The target is a ubiquitin-like domain-containing protein from Bacteroidota.

Target sequence: MKKEKITIKVLIENDRIYVDDYNANQKVQVIVNKTLANLNITAEGRELRHEDGEPITDFSKTIEEANIQDGECLRFVKKSTKPDRDKGFA

Starting nanobody, numbered sequentially rather than by an antibody scheme: QVQLQESGGGLVQAGGSLRLSCAASGRTDSISYMGWFRQAPGKEREFVATVVLSSGITVYADFVKGRFTLSRDNAKNMVYLQMNSLKPEDTAVYYCGAAPRGGVITDPSSIAYWGQGTQVTVSS

This is the structural model for those sequences.
């Protein structure tokens, strides 16, 4: 079976990028798993987004179904975690 | 099976400029990104700038702050680092690095091929 290979980049922080090749019929979860393993980190508190910022929330979709383009730089960054310091309690 | 050759290092006064070059030869079709790392005496090798060869996306370390520009010439298998507004703290051996697919392009541990390094010395 011939496989269509694409290159996908994952930006973790403003200065770190994981790069690998994938088949378009692989699940998005494969991108996440490889990124986590190579960084020795967990998925806790992170979200995946397209280069344009659109969220990717269903990792069970294939790369093709998620409309991830060859050469695209996805963002896999921590969600906002600022604590709510303005409690308003008396 | 990839060889990297740096050139362009030297001694320069603070505020000056240098242009580093890195030529790749051998099995260059196996590399996915190339870039520059540096190592000052007594410190670990640190990321400076890397370009993803397929997309042209370039990533710079925060300390660069627009002073350095990485460019590529894929036809010649070359990358260039233009270093402007040099400071004494930029003094280091600068290494060209390259890696195949499947790595964190900003981390030295992901680099598969290194050049010999070129010394950059910035005097006050």

All structures and effects described here are computer predictions, not measurements, and real binding may differ.

Against the running best, which at this point is the starting nanobody, the G103F mutant loses on predicted affinity. G103 sits in CDR3 and makes a backbone-to-backbone hydrogen bond with V19 on a target strand. With phenylalanine there, the complex can't be modelled with confidence. Two backbones lying this close probably leave little room for an aromatic ring.

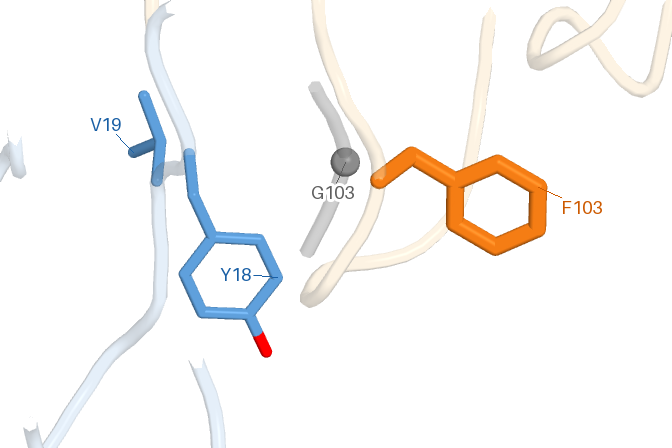
G103F beside target Y18 and V19, with the old side chain in gray, the new one in orange and target residues in blue. The close-ups each come from a single predicted structure, whose polar contacts are dashed; some don't hold up in repeat predictions, and the text doesn't count them.

With T106I, also in CDR3, the binder is predicted to underperform the running best. The threonine only grazes target D15, R16 and I17, and the isoleucine mutant has no reliable binding pose. Both side chains are beta-branched, so the likely problem is trading a hydroxyl for extra hydrocarbon beside a partly charged stretch of the target.

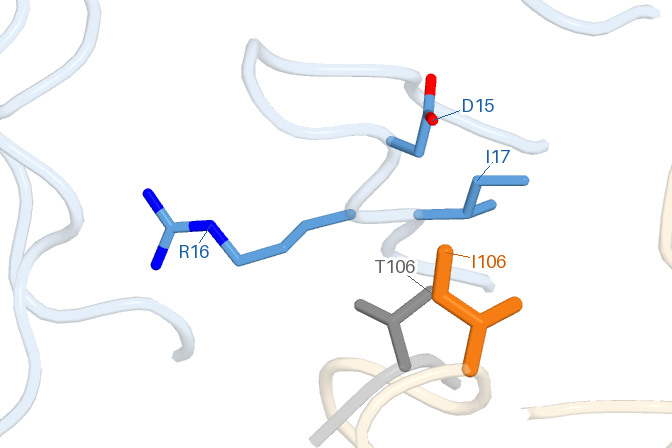
T106I with target D15, R16 and I17.

Were the binder to take on S55D in CDR2, the expected result would be a loss of binding. The serine has no consistent contact with the target, and the aspartate mutant can't be placed confidently, so the contacts don't explain this one. The cost of bringing a charge near the interface is one possibility.

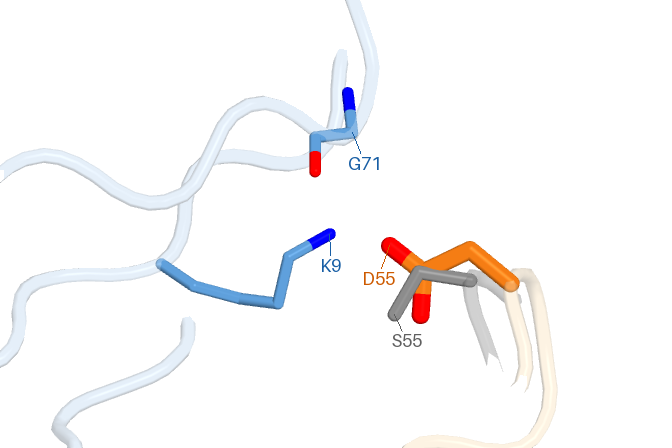
S55D, with the mutant laid onto the earlier design's pose, near target K9 and G71.

In CDR3, R101M neither helps nor hurts predicted binding. The arginine has no steady partner, whereas the methionine lies against target V19, D20 and D21. Added contact evidently need not mean a better design, perhaps because a flexible chain pays for being held still. R101 stays.

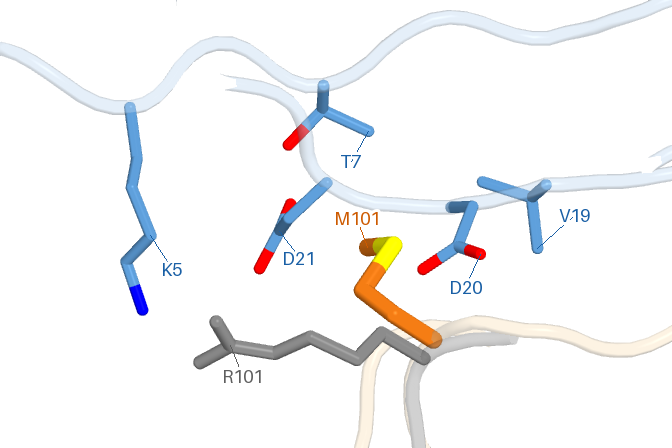
R101M with target V19, D20 and D21.

The I105E mutant loses to the running best on computed affinity. I105 in CDR3 hydrogen-bonds backbone to backbone with target I17, while its side chain rests against target I17 and V19. Glutamate leaves no trustworthy pose. It would put a carboxylate on a hydrophobic patch, probably giving up water without finding a compensating partner.

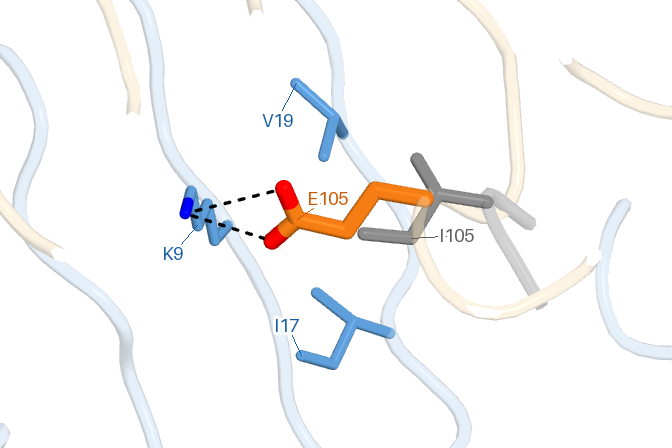
I105E with target K9, I17 and V19.

With I57H in CDR2, the binder outperforms the running best in the prediction. The isoleucine leans on target K9. The histidine instead contacts target T7 and the loop residues D70 and G71, and it hydrogen-bonds to D70. Next door, binder T58 gains a backbone hydrogen bond to target K9. An imidazole offers both a flat surface and a hydrogen-bond donor, which plausibly suits this polar corner better than hydrocarbon does. H57 is carried forward.

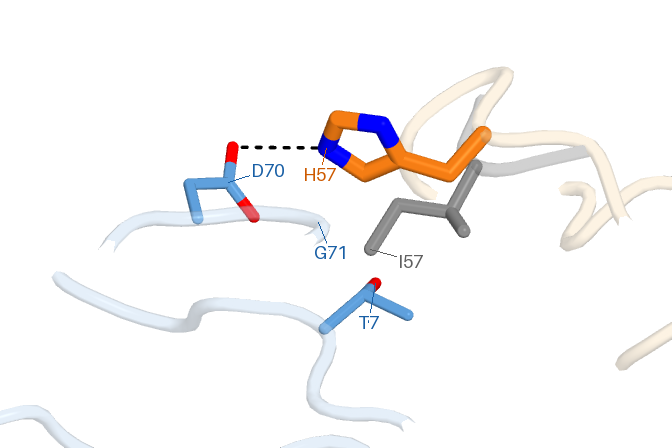
I57H, with the old binder laid onto the new pose, beside target T7, D70 and G71.

Making T106M would be expected to cause a large loss of binding. In the current running best, T106 sits against target I17 and hydrogen-bonds to its backbone. The methionine mutant gives no dependable complex. Like isoleucine, methionine is larger and has no hydroxyl, which suggests that this position wants a compact polar group.

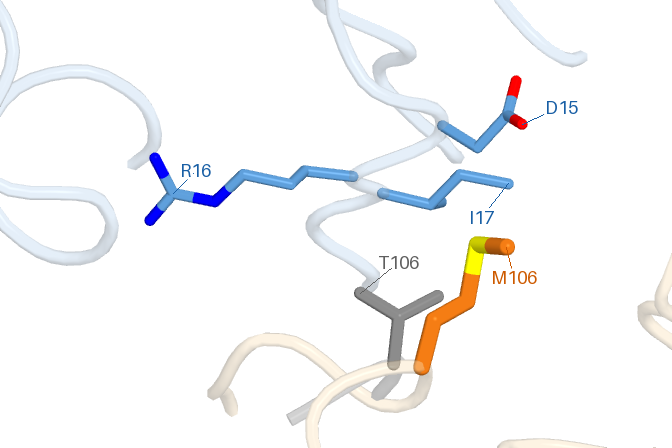
T106M with target D15, R16 and I17.

The CDR1 substitution S32F helps predicted binding by a wide margin. The serine makes no lasting contact, but the phenylalanine ring spreads over target V19, D20 and D21, and binder T106 now also touches target R16. The ring probably fills space that serine can't reach. M101 covered the same residues without benefit, so the shape of the side chain and where it comes from seem to matter. F32 joins H57 in the running best.

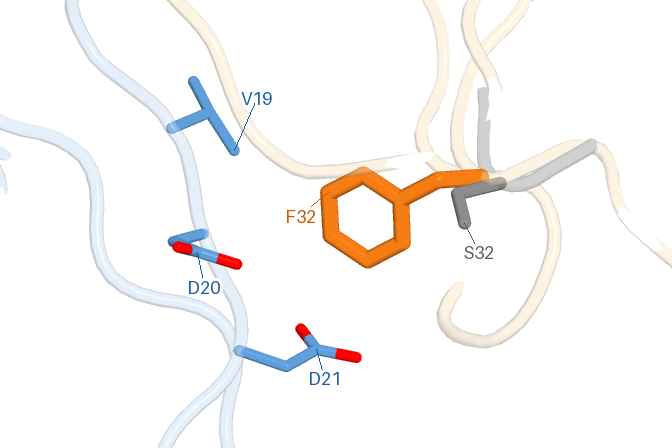
S32F with target V19, D20 and D21.

Against the running best, T106N ties on predicted affinity. The threonine touches target R16 and I17 and hydrogen-bonds to the I17 backbone. Asparagine keeps both interactions with I17 and adds a bond to the target D15 backbone, but lets go of R16.

Elsewhere, binder V52 meets target T7, binder V104 meets target R16, and binder D62 is no longer close to the like-charged target D15. However, binder D107 loses its salt bridge to target R16. These changes may roughly cancel, and the tie fits a preference for small hydrogen-bonding side chains here. T106 is kept.

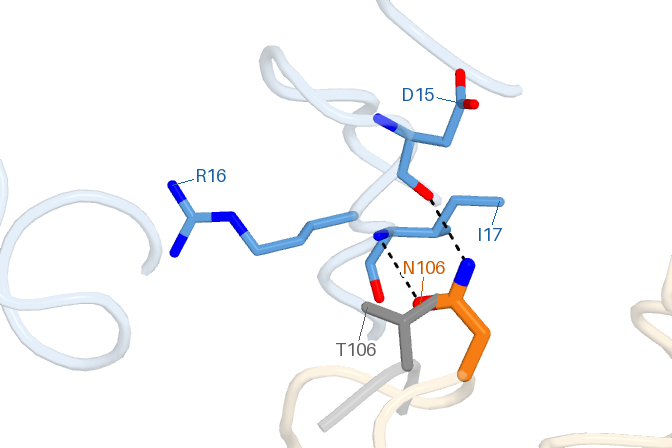
T106N with target D15, R16 and I17.

With S55T, the binder is computed to underperform the running best. By now S55 hydrogen-bonds to target T7, and threonine does the same. Binder T106 loses its contact with target R16, although the repulsive pairing of binder D62 with target D15 also disappears. The local contacts offer no clear explanation. Since aspartate also does worse, anything larger than serine may be awkward here.

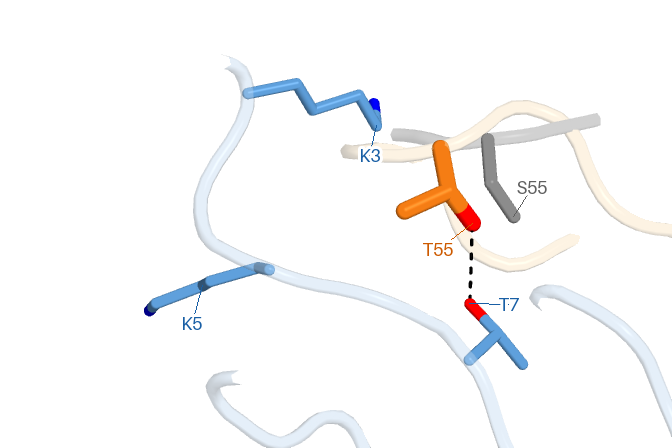
S55T with target K3, K5 and T7.

If the binder took on F32P, the predicted result would be a severe loss of binding. The ring covering target V19, D20 and D21 is gone, and no convincing pose remains. Proline also restricts the backbone and removes its amide hydrogen, so it may distort CDR1 on top of giving up that contact.

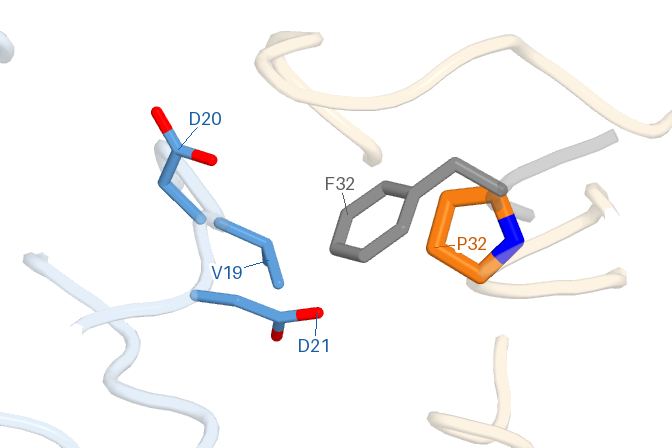
F32P with target V19, D20 and D21.

At the same position, F32N hurts modelled binding. Asparagine replaces the ring's broad contact with a hydrogen bond to target D21, and binder Y33 now touches target V19 and bonds to its backbone. In CDR3, though, the I105 side chain loses contact with target I17, and T106 with target R16. Together with the serine and proline results, this suggests that a broad surface is worth more here than added hydrogen bonds.

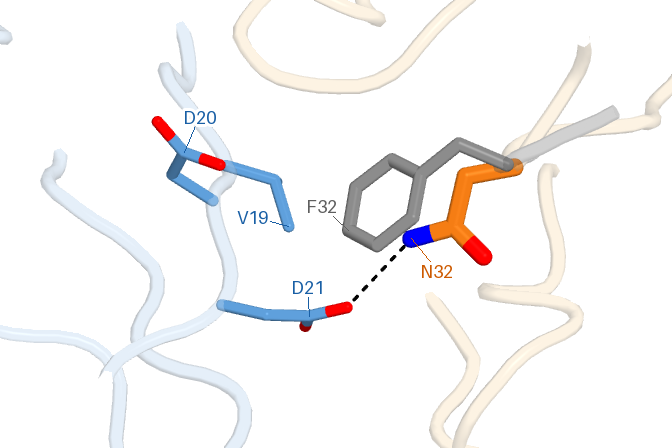
F32N with target V19, D20 and D21.

Compared with the running best, the V104G mutant loses on predicted affinity. This CDR3 valine rests against L39 on a target helix, whereas glycine only skims target I17, Y18 and L39. Binder T106 also loses its contact with target R16 and its hydrogen bond to the target I17 backbone. Removing the side chain probably both leaves a gap and loosens the loop.

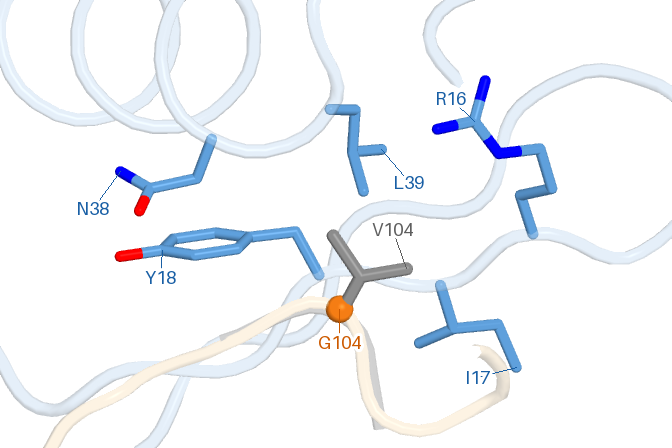
V104G with target R16, I17, Y18, N38 and L39.

With V59T in CDR2, the binder is expected to outperform the running best. The valine simply lies against target K9, while the threonine hydrogen-bonds to it. The two residues have nearly the same shape, so the gain probably comes from offering the lysine a hydroxyl in place of a methyl group. T59 is carried forward with F32 and H57.

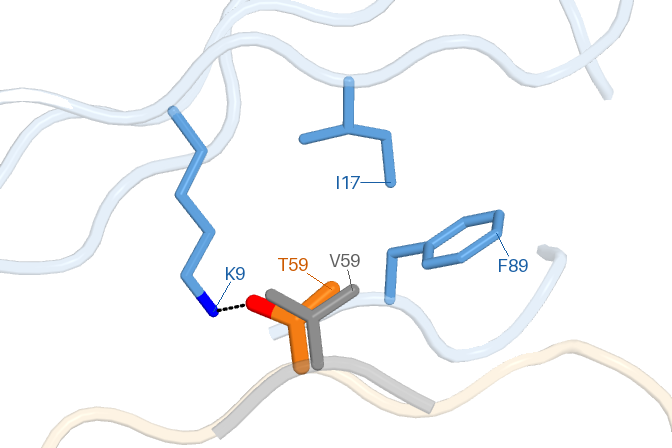
V59T with target K9, I17 and F89.

Were the binder to adopt V104D, predicted binding would be essentially unchanged. The aspartate gives up valine's contact with target L39, lies against target R16 and hydrogen-bonds to the target I17 backbone. Binder R101 gains a salt bridge to target D20, but also comes near the like-charged target K5.

Meanwhile, binder G103 and T106 lose their hydrogen bonds to the backbone of target V19 and I17 respectively, and binder D107 loses its salt bridge to target R16. This looks like an even trade. Position 104 apparently needn't be hydrophobic, provided it has a side chain that engages the target. V104 stays.

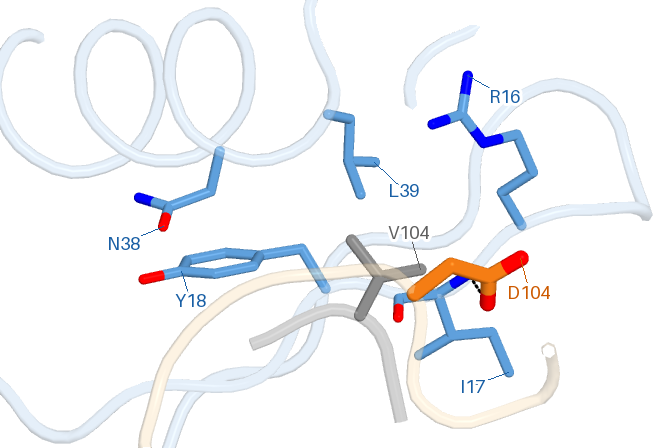
V104D with target R16, I17, Y18, N38 and L39.

G103A neither helps nor hurts computed binding. The alanine just brushes target Y18, and glycine's backbone hydrogen bond to target V19 is lost. Possibly in compensation, binder Y33 contacts V19 and bonds to its backbone, and binder T59 reaches target I17. A methyl group seems to be tolerated where a phenyl ring is not, but it brings no advantage, so G103 remains.

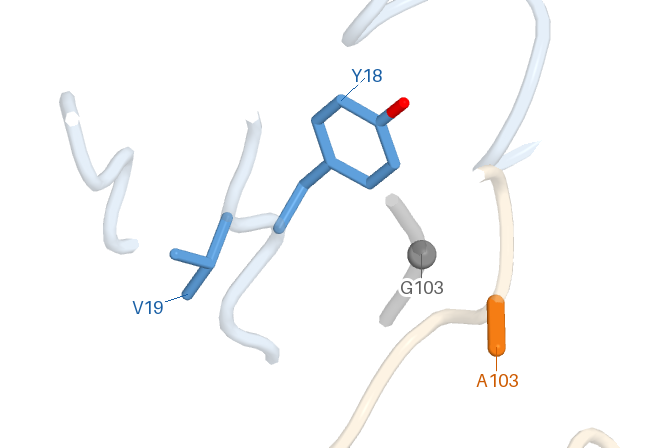
G103A with target Y18 and V19.

Against the running best, G102R loses heavily on predicted affinity. This CDR3 glycine makes only glancing contact with target Y18, V19, D20 and N38. The arginine lies against target D20 and forms a salt bridge with it, but also approaches the positive target K5. That repulsion may contribute, as may the loss of a backbone shape that glycine allows, though the contacts alone hardly account for so large a drop.

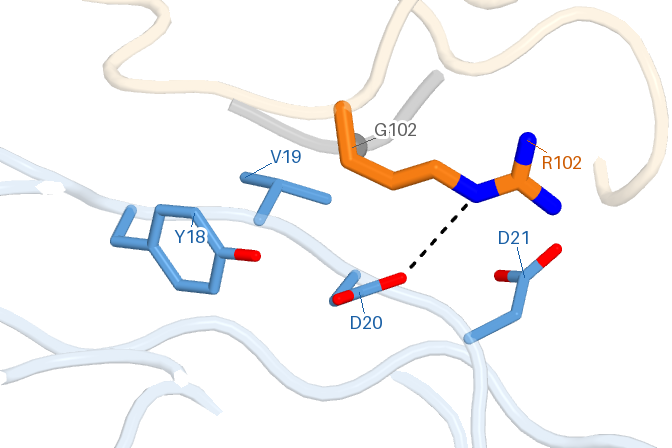
G102R with target Y18, V19, D20 and D21.

With I105V, the binder is predicted to outperform the running best. Valine preserves the backbone hydrogen bond to target I17 and the contact with target V19. Its side chain no longer rests on I17, which binder T59 now touches instead. Unlike glutamate, valine keeps the position hydrophobic, and being a little shorter than isoleucine it may let CDR2 settle closer. V105 is kept.

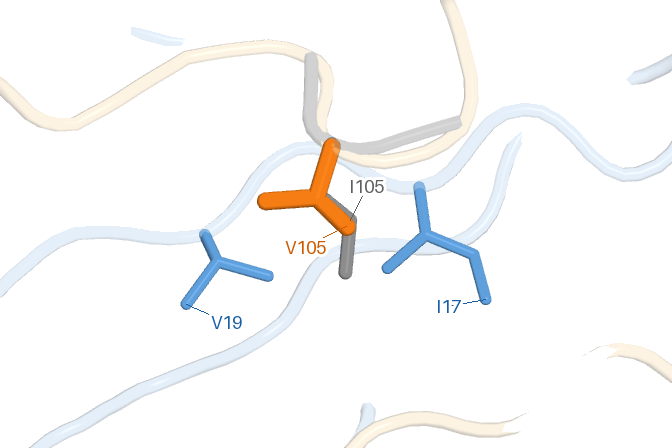
I105V with target I17 and V19.

The best design overall combines S32F, I57H, V59T and I105V. It is predicted to bind far better than the starting nanobody, and its interface is modelled with confidence.

Final sequence: QVQLQESGGGLVQAGGSLRLSCAASGRTDSIFYMGWFRQAPGKEREFVATVVLSSGHTTYADFVKGRFTLSRDNAKNMVYLQMNSLKPEDTAVYYCGAAPRGGVVTDPSSIAYWGQGTQVTVSS

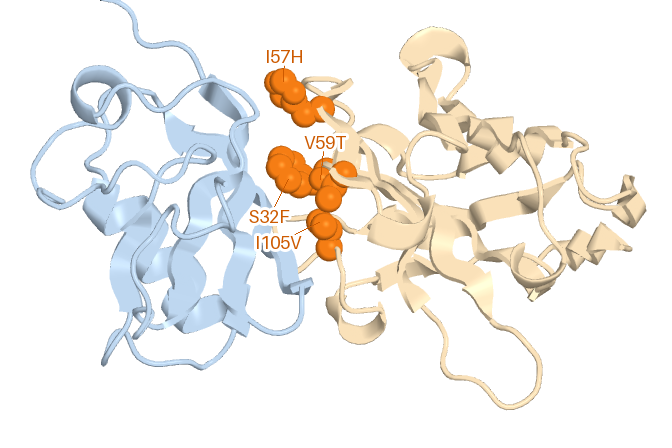
The whole final complex, with the target in pale blue, the binder in pale orange and the side chains that differ from the start as orange spheres.

For this target, the predictions favor a CDR3 that runs along the strand containing R16 to V19, with binder G103 and V105 bonding backbone to backbone with target V19 and I17. Keep glycine at binder position 102, a very small residue at 103 and a compact hydrophobe at 105. Binder V104 supplies contact with target L39, though aspartate does about as well through other contacts. Position 106 suits threonine or asparagine, which can hydrogen-bond to the target backbone, and binder D107 pairs with target R16.

In CDR1, the predictions favor phenylalanine at 32, lying over target D20 and D21 in the final model. CDR2 does best with polar side chains: histidine at 57 for target D70, threonine at 59 for target K9, and serine at 55 for target T7. Binder S54 adds a hydrogen bond to target D21, and the T58 backbone adds one to target K9.

The changes to avoid, going by these predictions, are bulky residues at binder positions 102 and 103, glycine at 104, a negative charge at 105, larger hydrophobes at 106, aspartate or threonine at 55, and proline or a small polar residue at 32. A new salt bridge or hydrogen bond is not enough to make a design better, so check what the rest of the interface gives up to make it.